The target is a PepSY domain-containing protein from Mesorhizobium.

Target sequence: MVRYHVDELYGEEVVASVDTDAYDALGAVEAVTGKVAYPRAVQQQQHWFRVIDEDGSIYEFNLDENLQVVDFAK

Starting minibinder: SSAALTEEEFKIMIKAEEARKKIETLEELDYYYNEIREEIERSNFSEKSKEKLIKLLDMMPGRIRRRLLARLAQ

The predicted pose of the binder on its target:
């Protein structure tokens, strides 16, 4: 497992931060939240997660429970 | 700066998420994820986008693979 820094965001505001160990950045979000996650699309706006690995790479995810509300047409 | 997916990138990654929900065997896992990897590689996405998408795609099977291995141990 590898160490990850996980930020929880609403819009541009970080509302929580935690470090965790996981197999990958997606797994880090799922470990912190207990929920299924997937890569964030730019239109997914309000509640999302940013993961930073030890090399400084940045990954962004949203929770699968929010998937059905994505609307790219608007 | 480009961590979030564009709409077109997300359409491919949503295929990977939907496959995760339908896969019943390790053979199906490898088949569907290899098919999605090939779709990314033959696409018109930039090489930077392809690299991002492949990295994200490689994270997605880990949880389902562990679940399928646990199911085989029953």

Every structure here, and every gain, loss or tie in binding, is a computational estimate rather than a measurement.

Round 1 makes A3G/E17I. The binder's A3, in its N-terminal loop, rests on target I58 and E60, while E17 in helix 1 sits near target D64. The pair is predicted to help binding and gives us the working design. G3 hydrogen-bonds to target E60 through its backbone, and I17 packs against target Y38. Trading charge repulsion for a hydrophobic contact is a plausible reason, though either edit could contribute.

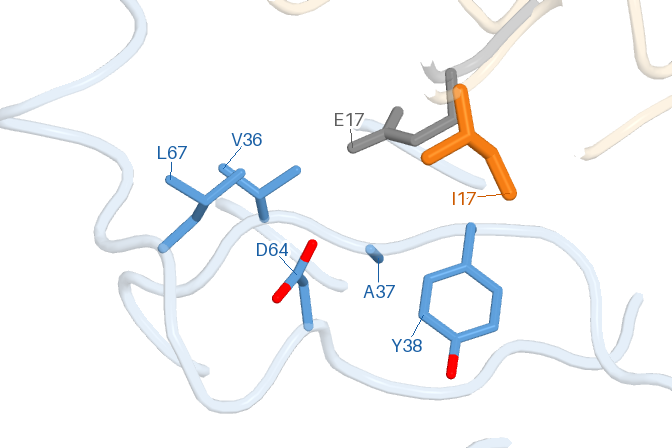
E17I near target Y38 and D64, with the old side chain gray, the new one orange and target residues blue. Dashes in these pictures mark polar contacts in a single prediction; the text follows the consensus of the predictions, so the two can differ.

Round 2 tries R20K/L56G. R20 in helix 1 engages target E30, F72 and the A37 backbone, and L56 in helix 3 covers target P39. The modelled interaction is far weaker than the working design's. No reliable pose emerges, so we can only suspect that lysine cannot reproduce arginine's hydrogen bonds, or that glycine costs packing and helix stability.

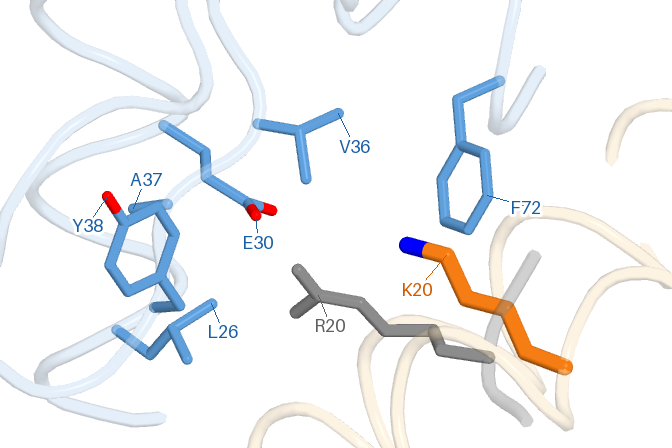
R20K, laid onto the earlier pose, near target E30, A37 and F72.

Round 3 brings K21E/K55L. The binder's K21 pairs with target D64 and touches L67, while K55 packs against and hydrogen-bonds to target Y59. Think of this as a predicted downgrade. E21 finds no lasting partner, and L55 keeps only the packing. Both lose a polar interaction, and an acid facing target D64 is probably unwelcome.

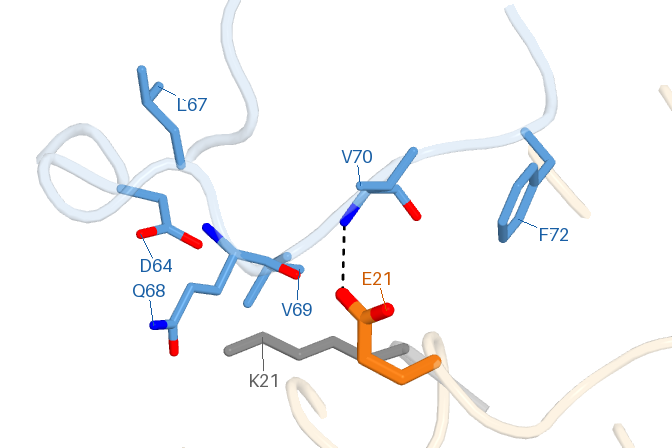
K21E beside target D64 and L67.

Round 4, K21Q/R66E, changes that lysine again, along with R66 in helix 3, which lies against target Y23. Predicted affinity falls. Both new side chains merely graze the target, and binder R63 loses its salt bridge to target E30. Removing positive charge may suit this acidic surface poorly.

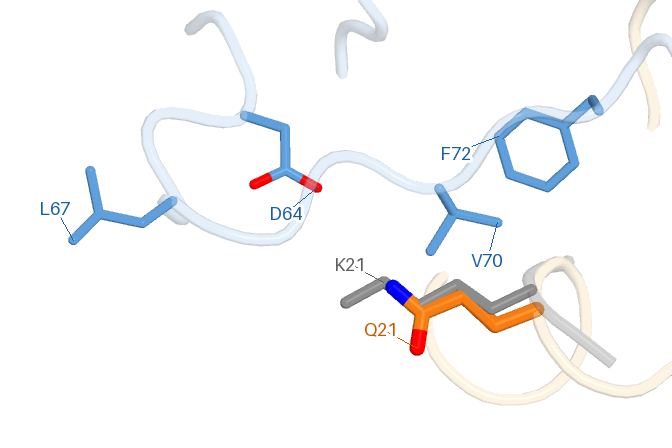
K21Q near target D64 and F72.

Round 5 introduces S2P/K52R. The binder's S2 only brushes target E60, and K52 in helix 3 has no regular partner. The pair helps computed binding, and both edits are carried forward. The pose shifts: P2 settles on target I58, and binder R20 takes over the salt bridge to target D64 from K21. R52 still makes no stable contact, so proline's packing and stiffness may be the explanation, though neither edit is tested alone.

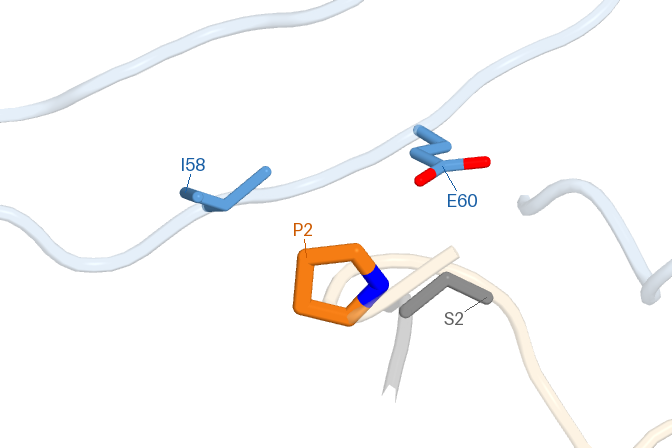
S2P beside target I58 and E60.

Round 6 makes F10Q/E18K in helix 1. F10 nestles among target Y38, A41 and Q44, whereas E18 has no consistent contact. The predicted interaction becomes much weaker. Q10 touches target A41 and hydrogen-bonds to the P39 backbone, and K18 stays free. One hydrogen bond probably cannot repay the loss of a well-packed aromatic ring.

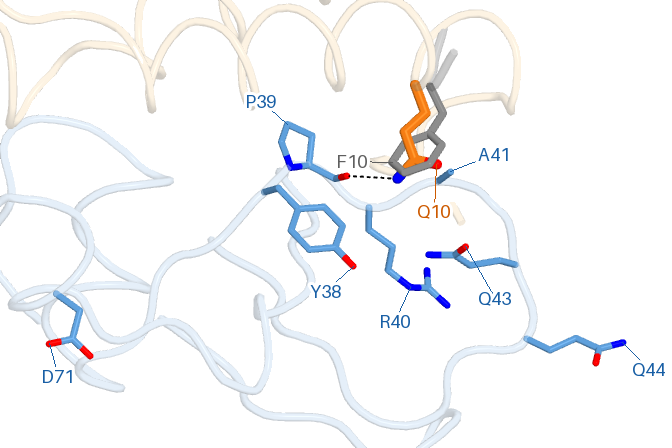
F10Q among target Y38, P39, A41 and Q44.

Round 7 tests L5H/R63Q. The binder's L5 touches target P39 and makes backbone-to-backbone hydrogen bonds with R40 and V42, while R63 in helix 3 lies against target E30. This is a large downgrade in predicted binding. There is no dependable pose to read, but disturbing the loop's backbone pairing or removing a charge beside target E30 could each hurt.

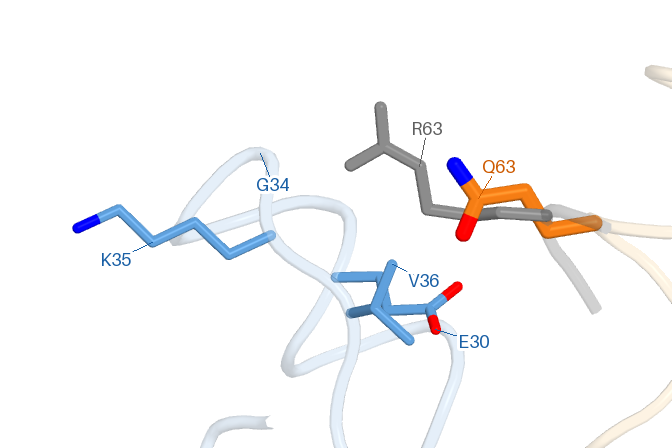
R63Q, laid onto the earlier pose, near target E30 and V36.

Round 8 makes G3N/I14E. The binder's G3 backbone bonds to target E60, and I14 in helix 1 just reaches target F72. Predicted affinity stays about level, and the working design is unchanged. N3 packs against target I58 and E60 as binder P2 leaves I58, and E14 holds no contact. The loop may simply exchange one contact for another, while I14 has little to lose.

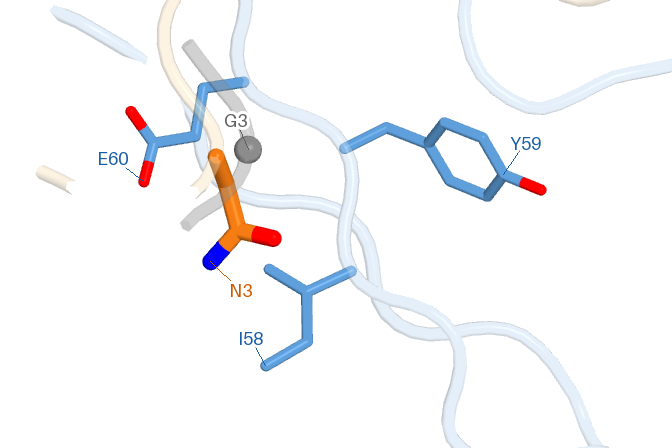
G3N alongside target I58, Y59 and E60.

Round 9 tries L5K/R52L, changing the loop leucine on target P39 and a helix 3 arginine with no steady partner. The pair is expected to hinder binding severely. Again the complex cannot be placed with confidence. The shared position with round 7 suggests that binder position 5 dislikes polar side chains, although each variant carries a second edit.

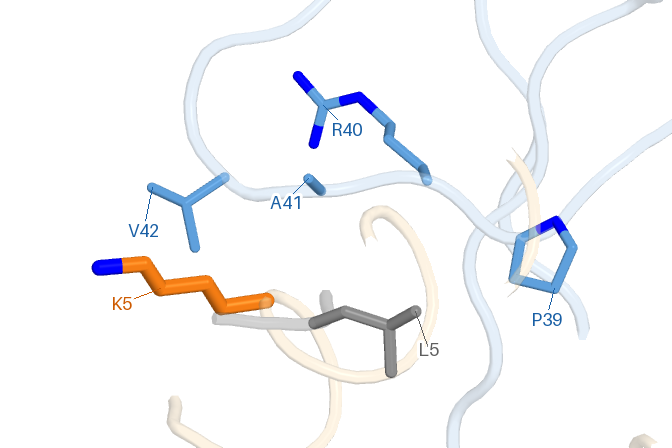
L5K, laid onto the earlier pose, beside target P39, R40 and V42.

Round 10 brings A4Y/F10Y. The binder's A4 sits against target A41 and V42, and F10 against target Y38, A41 and Q44. The computed interaction is far weaker. The pose moves, Y4 lies on target R40 and V42, and Y10 keeps only A41. Either the bulk in the loop or the added hydroxyl at position 10 may spoil a close fit.

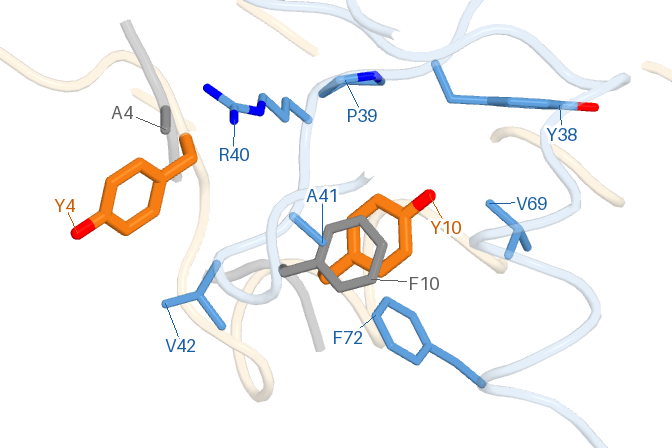
A4Y and F10Y near target Y38, R40, A41 and V42.

Round 11, A4I/I14V, replaces the same alanine and the isoleucine that skims target F72. Think of it as a major predicted downgrade. I4 touches target R40, A41 and V42, and V14 has no stable contact. Meanwhile, binder P2 loses target I58 and F10 loses target Q44. Since position 14 tolerates glutamate in round 8, the branched side chain at position 4 is the likelier cause.

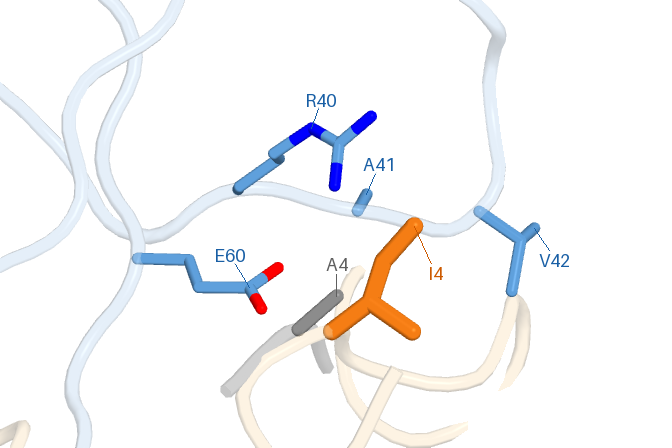
A4I beside target R40, A41 and V42.

Round 12 makes E18D/R63S. The binder's E18 has no regular partner, and R63 rests on target E30. Expected affinity drops. D18 remains unengaged and S63 hardly reaches E30, although binder I64 and R67 pick up target F72 and V69. As in round 7, losing a long, positive side chain beside an acid may be the cost.

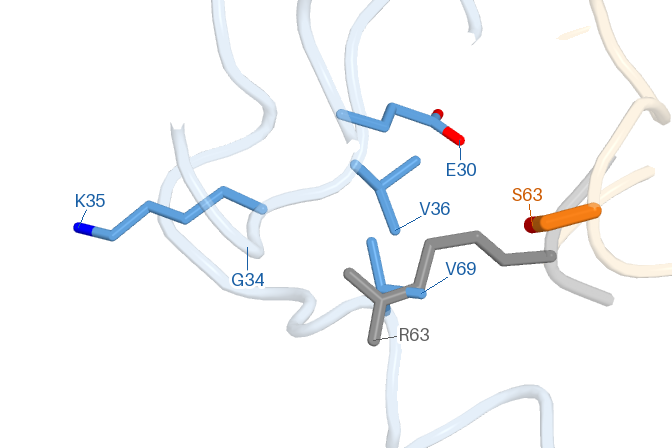
R63S near target E30 and V69.

Round 13 introduces I14L/P61K. The binder's I14 grazes target F72, and P61 sits within helix 3 without a lasting target contact. The pair is predicted to help binding and joins the working design. L14 now packs against F72, while K61 stays unengaged. Elsewhere, binder R52 hydrogen-bonds to the target I58 backbone and R66 pairs with target D24, though binder L5 and M13 leave target P39. Leucine may fit better, and removing a proline may regularize the helix, but the effects cannot be separated.

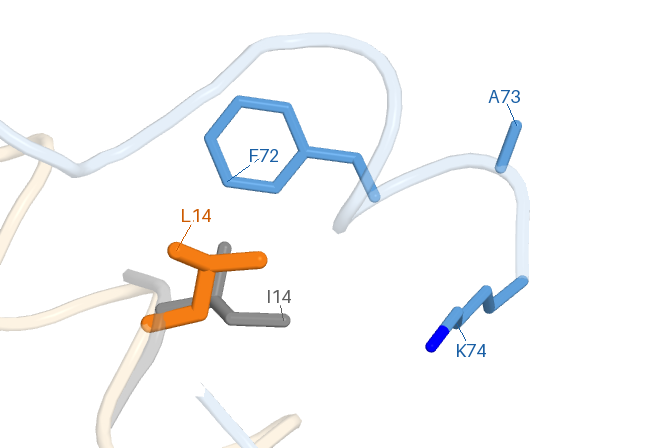
I14L beside target F72, A73 and K74.

Round 14 tests L5M/M60I. The binder's L5 makes its backbone bonds and touches target A41, while M60 in helix 3 covers target P39. The modelled interaction is weaker than the working design's. M5 keeps those contacts and adds P39, and I60 still touches P39. Binder L14 slips off target F72, but the contacts at the edited positions do not explain the decline.

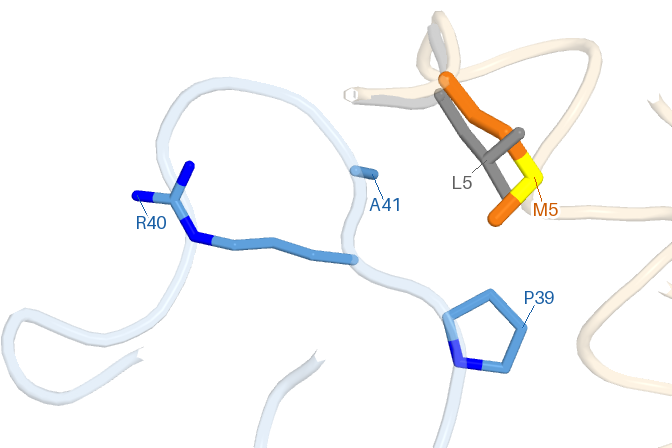
L5M against target P39, R40 and A41.

Round 15 tries E7K/R66H. E7 in helix 1 brushes target K74, and binder R66 engages target Y23 and D24. Think of this as roughly neutral for predicted binding, with neither edit kept. K7 lies against K74, and H66 holds neither of the arginine's partners. Those contacts seem dispensable, unless K7 compensates.

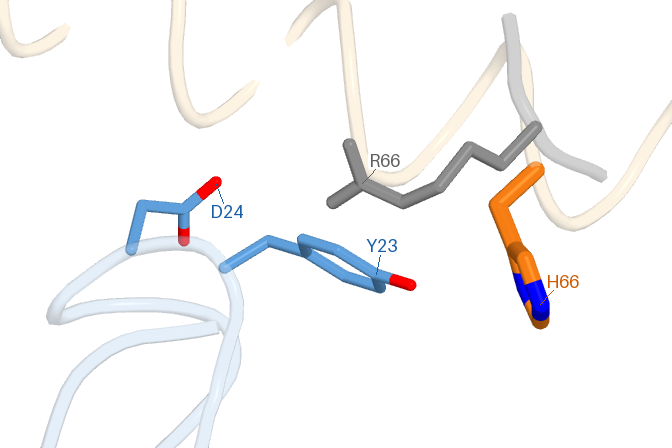
R66H near target Y23 and D24.

Round 16 makes I17W/R66Y, changing the isoleucine on target Y38 and that same arginine. Computed affinity falls sharply. W17 reaches target V36, Y38 and D64, hydrogen-bonding to the last, and Y66 has no steady contact. However, binder A4 and L5 lose target A41, and F10 loses target Q44. Because round 15 tolerates losing R66, the likelier problem is a bulky tryptophan displacing other parts of the interface.

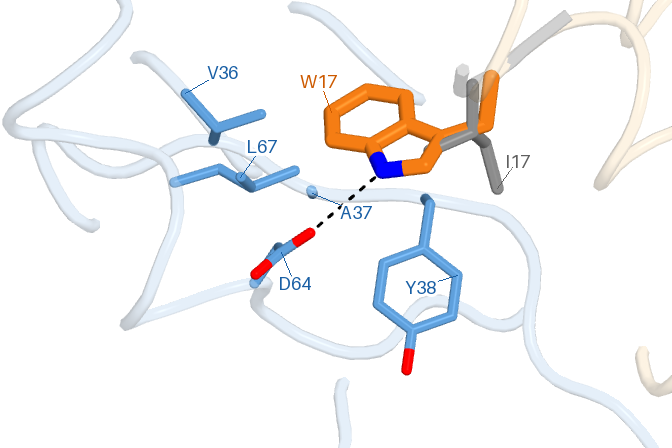
I17W among target V36, Y38 and D64.

Round 17 brings I17V/M59Q. The binder's I17 touches target Y38, and M59 in helix 3 spans target D24, A25, L26 and Y59. The pair hinders predicted binding. V17 retains Y38, while Q59 gains a hydrogen bond to the L26 backbone but gives up A25 and Y59. That patch probably prefers methionine's flexible, nonpolar chain, though the smaller valine may also contribute.

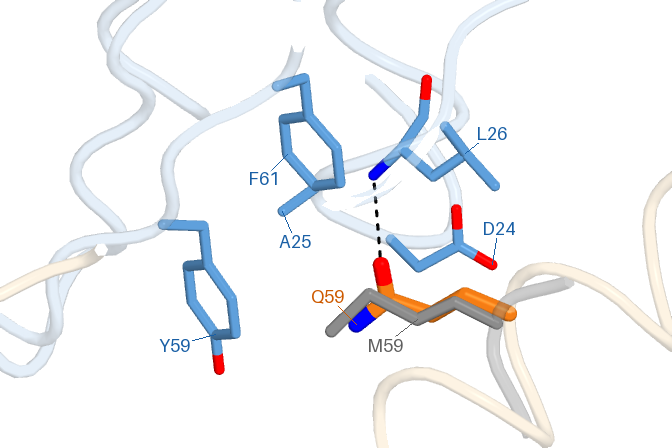
M59Q among target D24, A25, L26 and Y59.

Round 18 tests A4F/R52K. The binder's A4 lies on target A41 and V42, and R52 contacts target Y59 and the I58 backbone. The predicted interaction is much weaker. F4 touches target V42 and E60, binder G3 loses a backbone hydrogen bond to E60, and K52 disengages. Crowding at position 4 would fit rounds 10 and 11, with the lost arginine contacts perhaps adding to it.

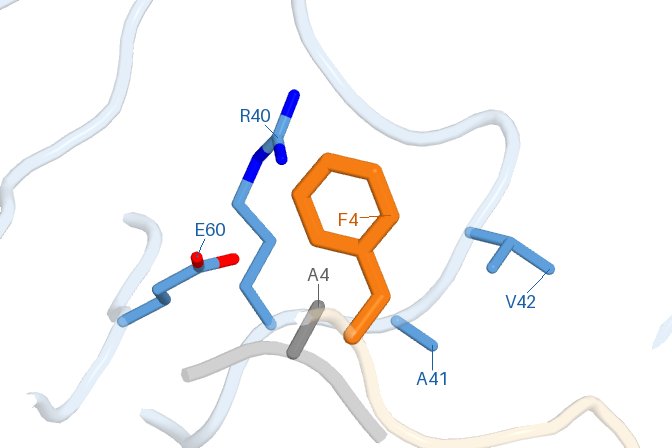
A4F near target A41, V42 and E60.

The best design overall is the one from round 13. It carries S2P/A3G/I14L/E17I/K52R/P61K and is predicted to bind far better than the start.

Final sequence: SPGALTEEEFKIMLKAIEARKKIETLEELDYYYNEIREEIERSNFSEKSKERLIKLLDMMKGRIRRRLLARLAQ

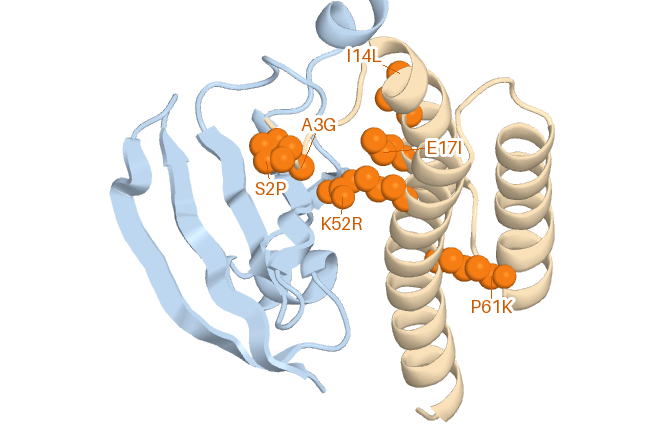
The whole final complex, with the target pale blue, the binder pale orange and side chains that differ from the start as orange spheres.

The predictions favor a binder whose N-terminal loop lies close against the target, hydrogen-bonding through its backbone to target R40, V42 and E60. That goes with proline at binder position 2, a small residue at 4 and leucine at 5, while position 3 accepts glycine or asparagine. On the helices they favor nonpolar side chains of matched size: F10 and I17 on target Y38, L14 on target F72, L56 and M60 on target P39, and M59 across target A25, L26 and Y59. Around these, binder R20 and R63 meet target D64 and E30, and R52 reaches the target I58 backbone from a proline-free helix 3. Binder R66 appears more negotiable.

Since the edits come in pairs, each preference is an inference. The predictions argue against bulk at binder position 4, polar replacements at 5, 10 or 59, tryptophan at 17, acids facing target D64, and short or neutral substitutes for binder R63.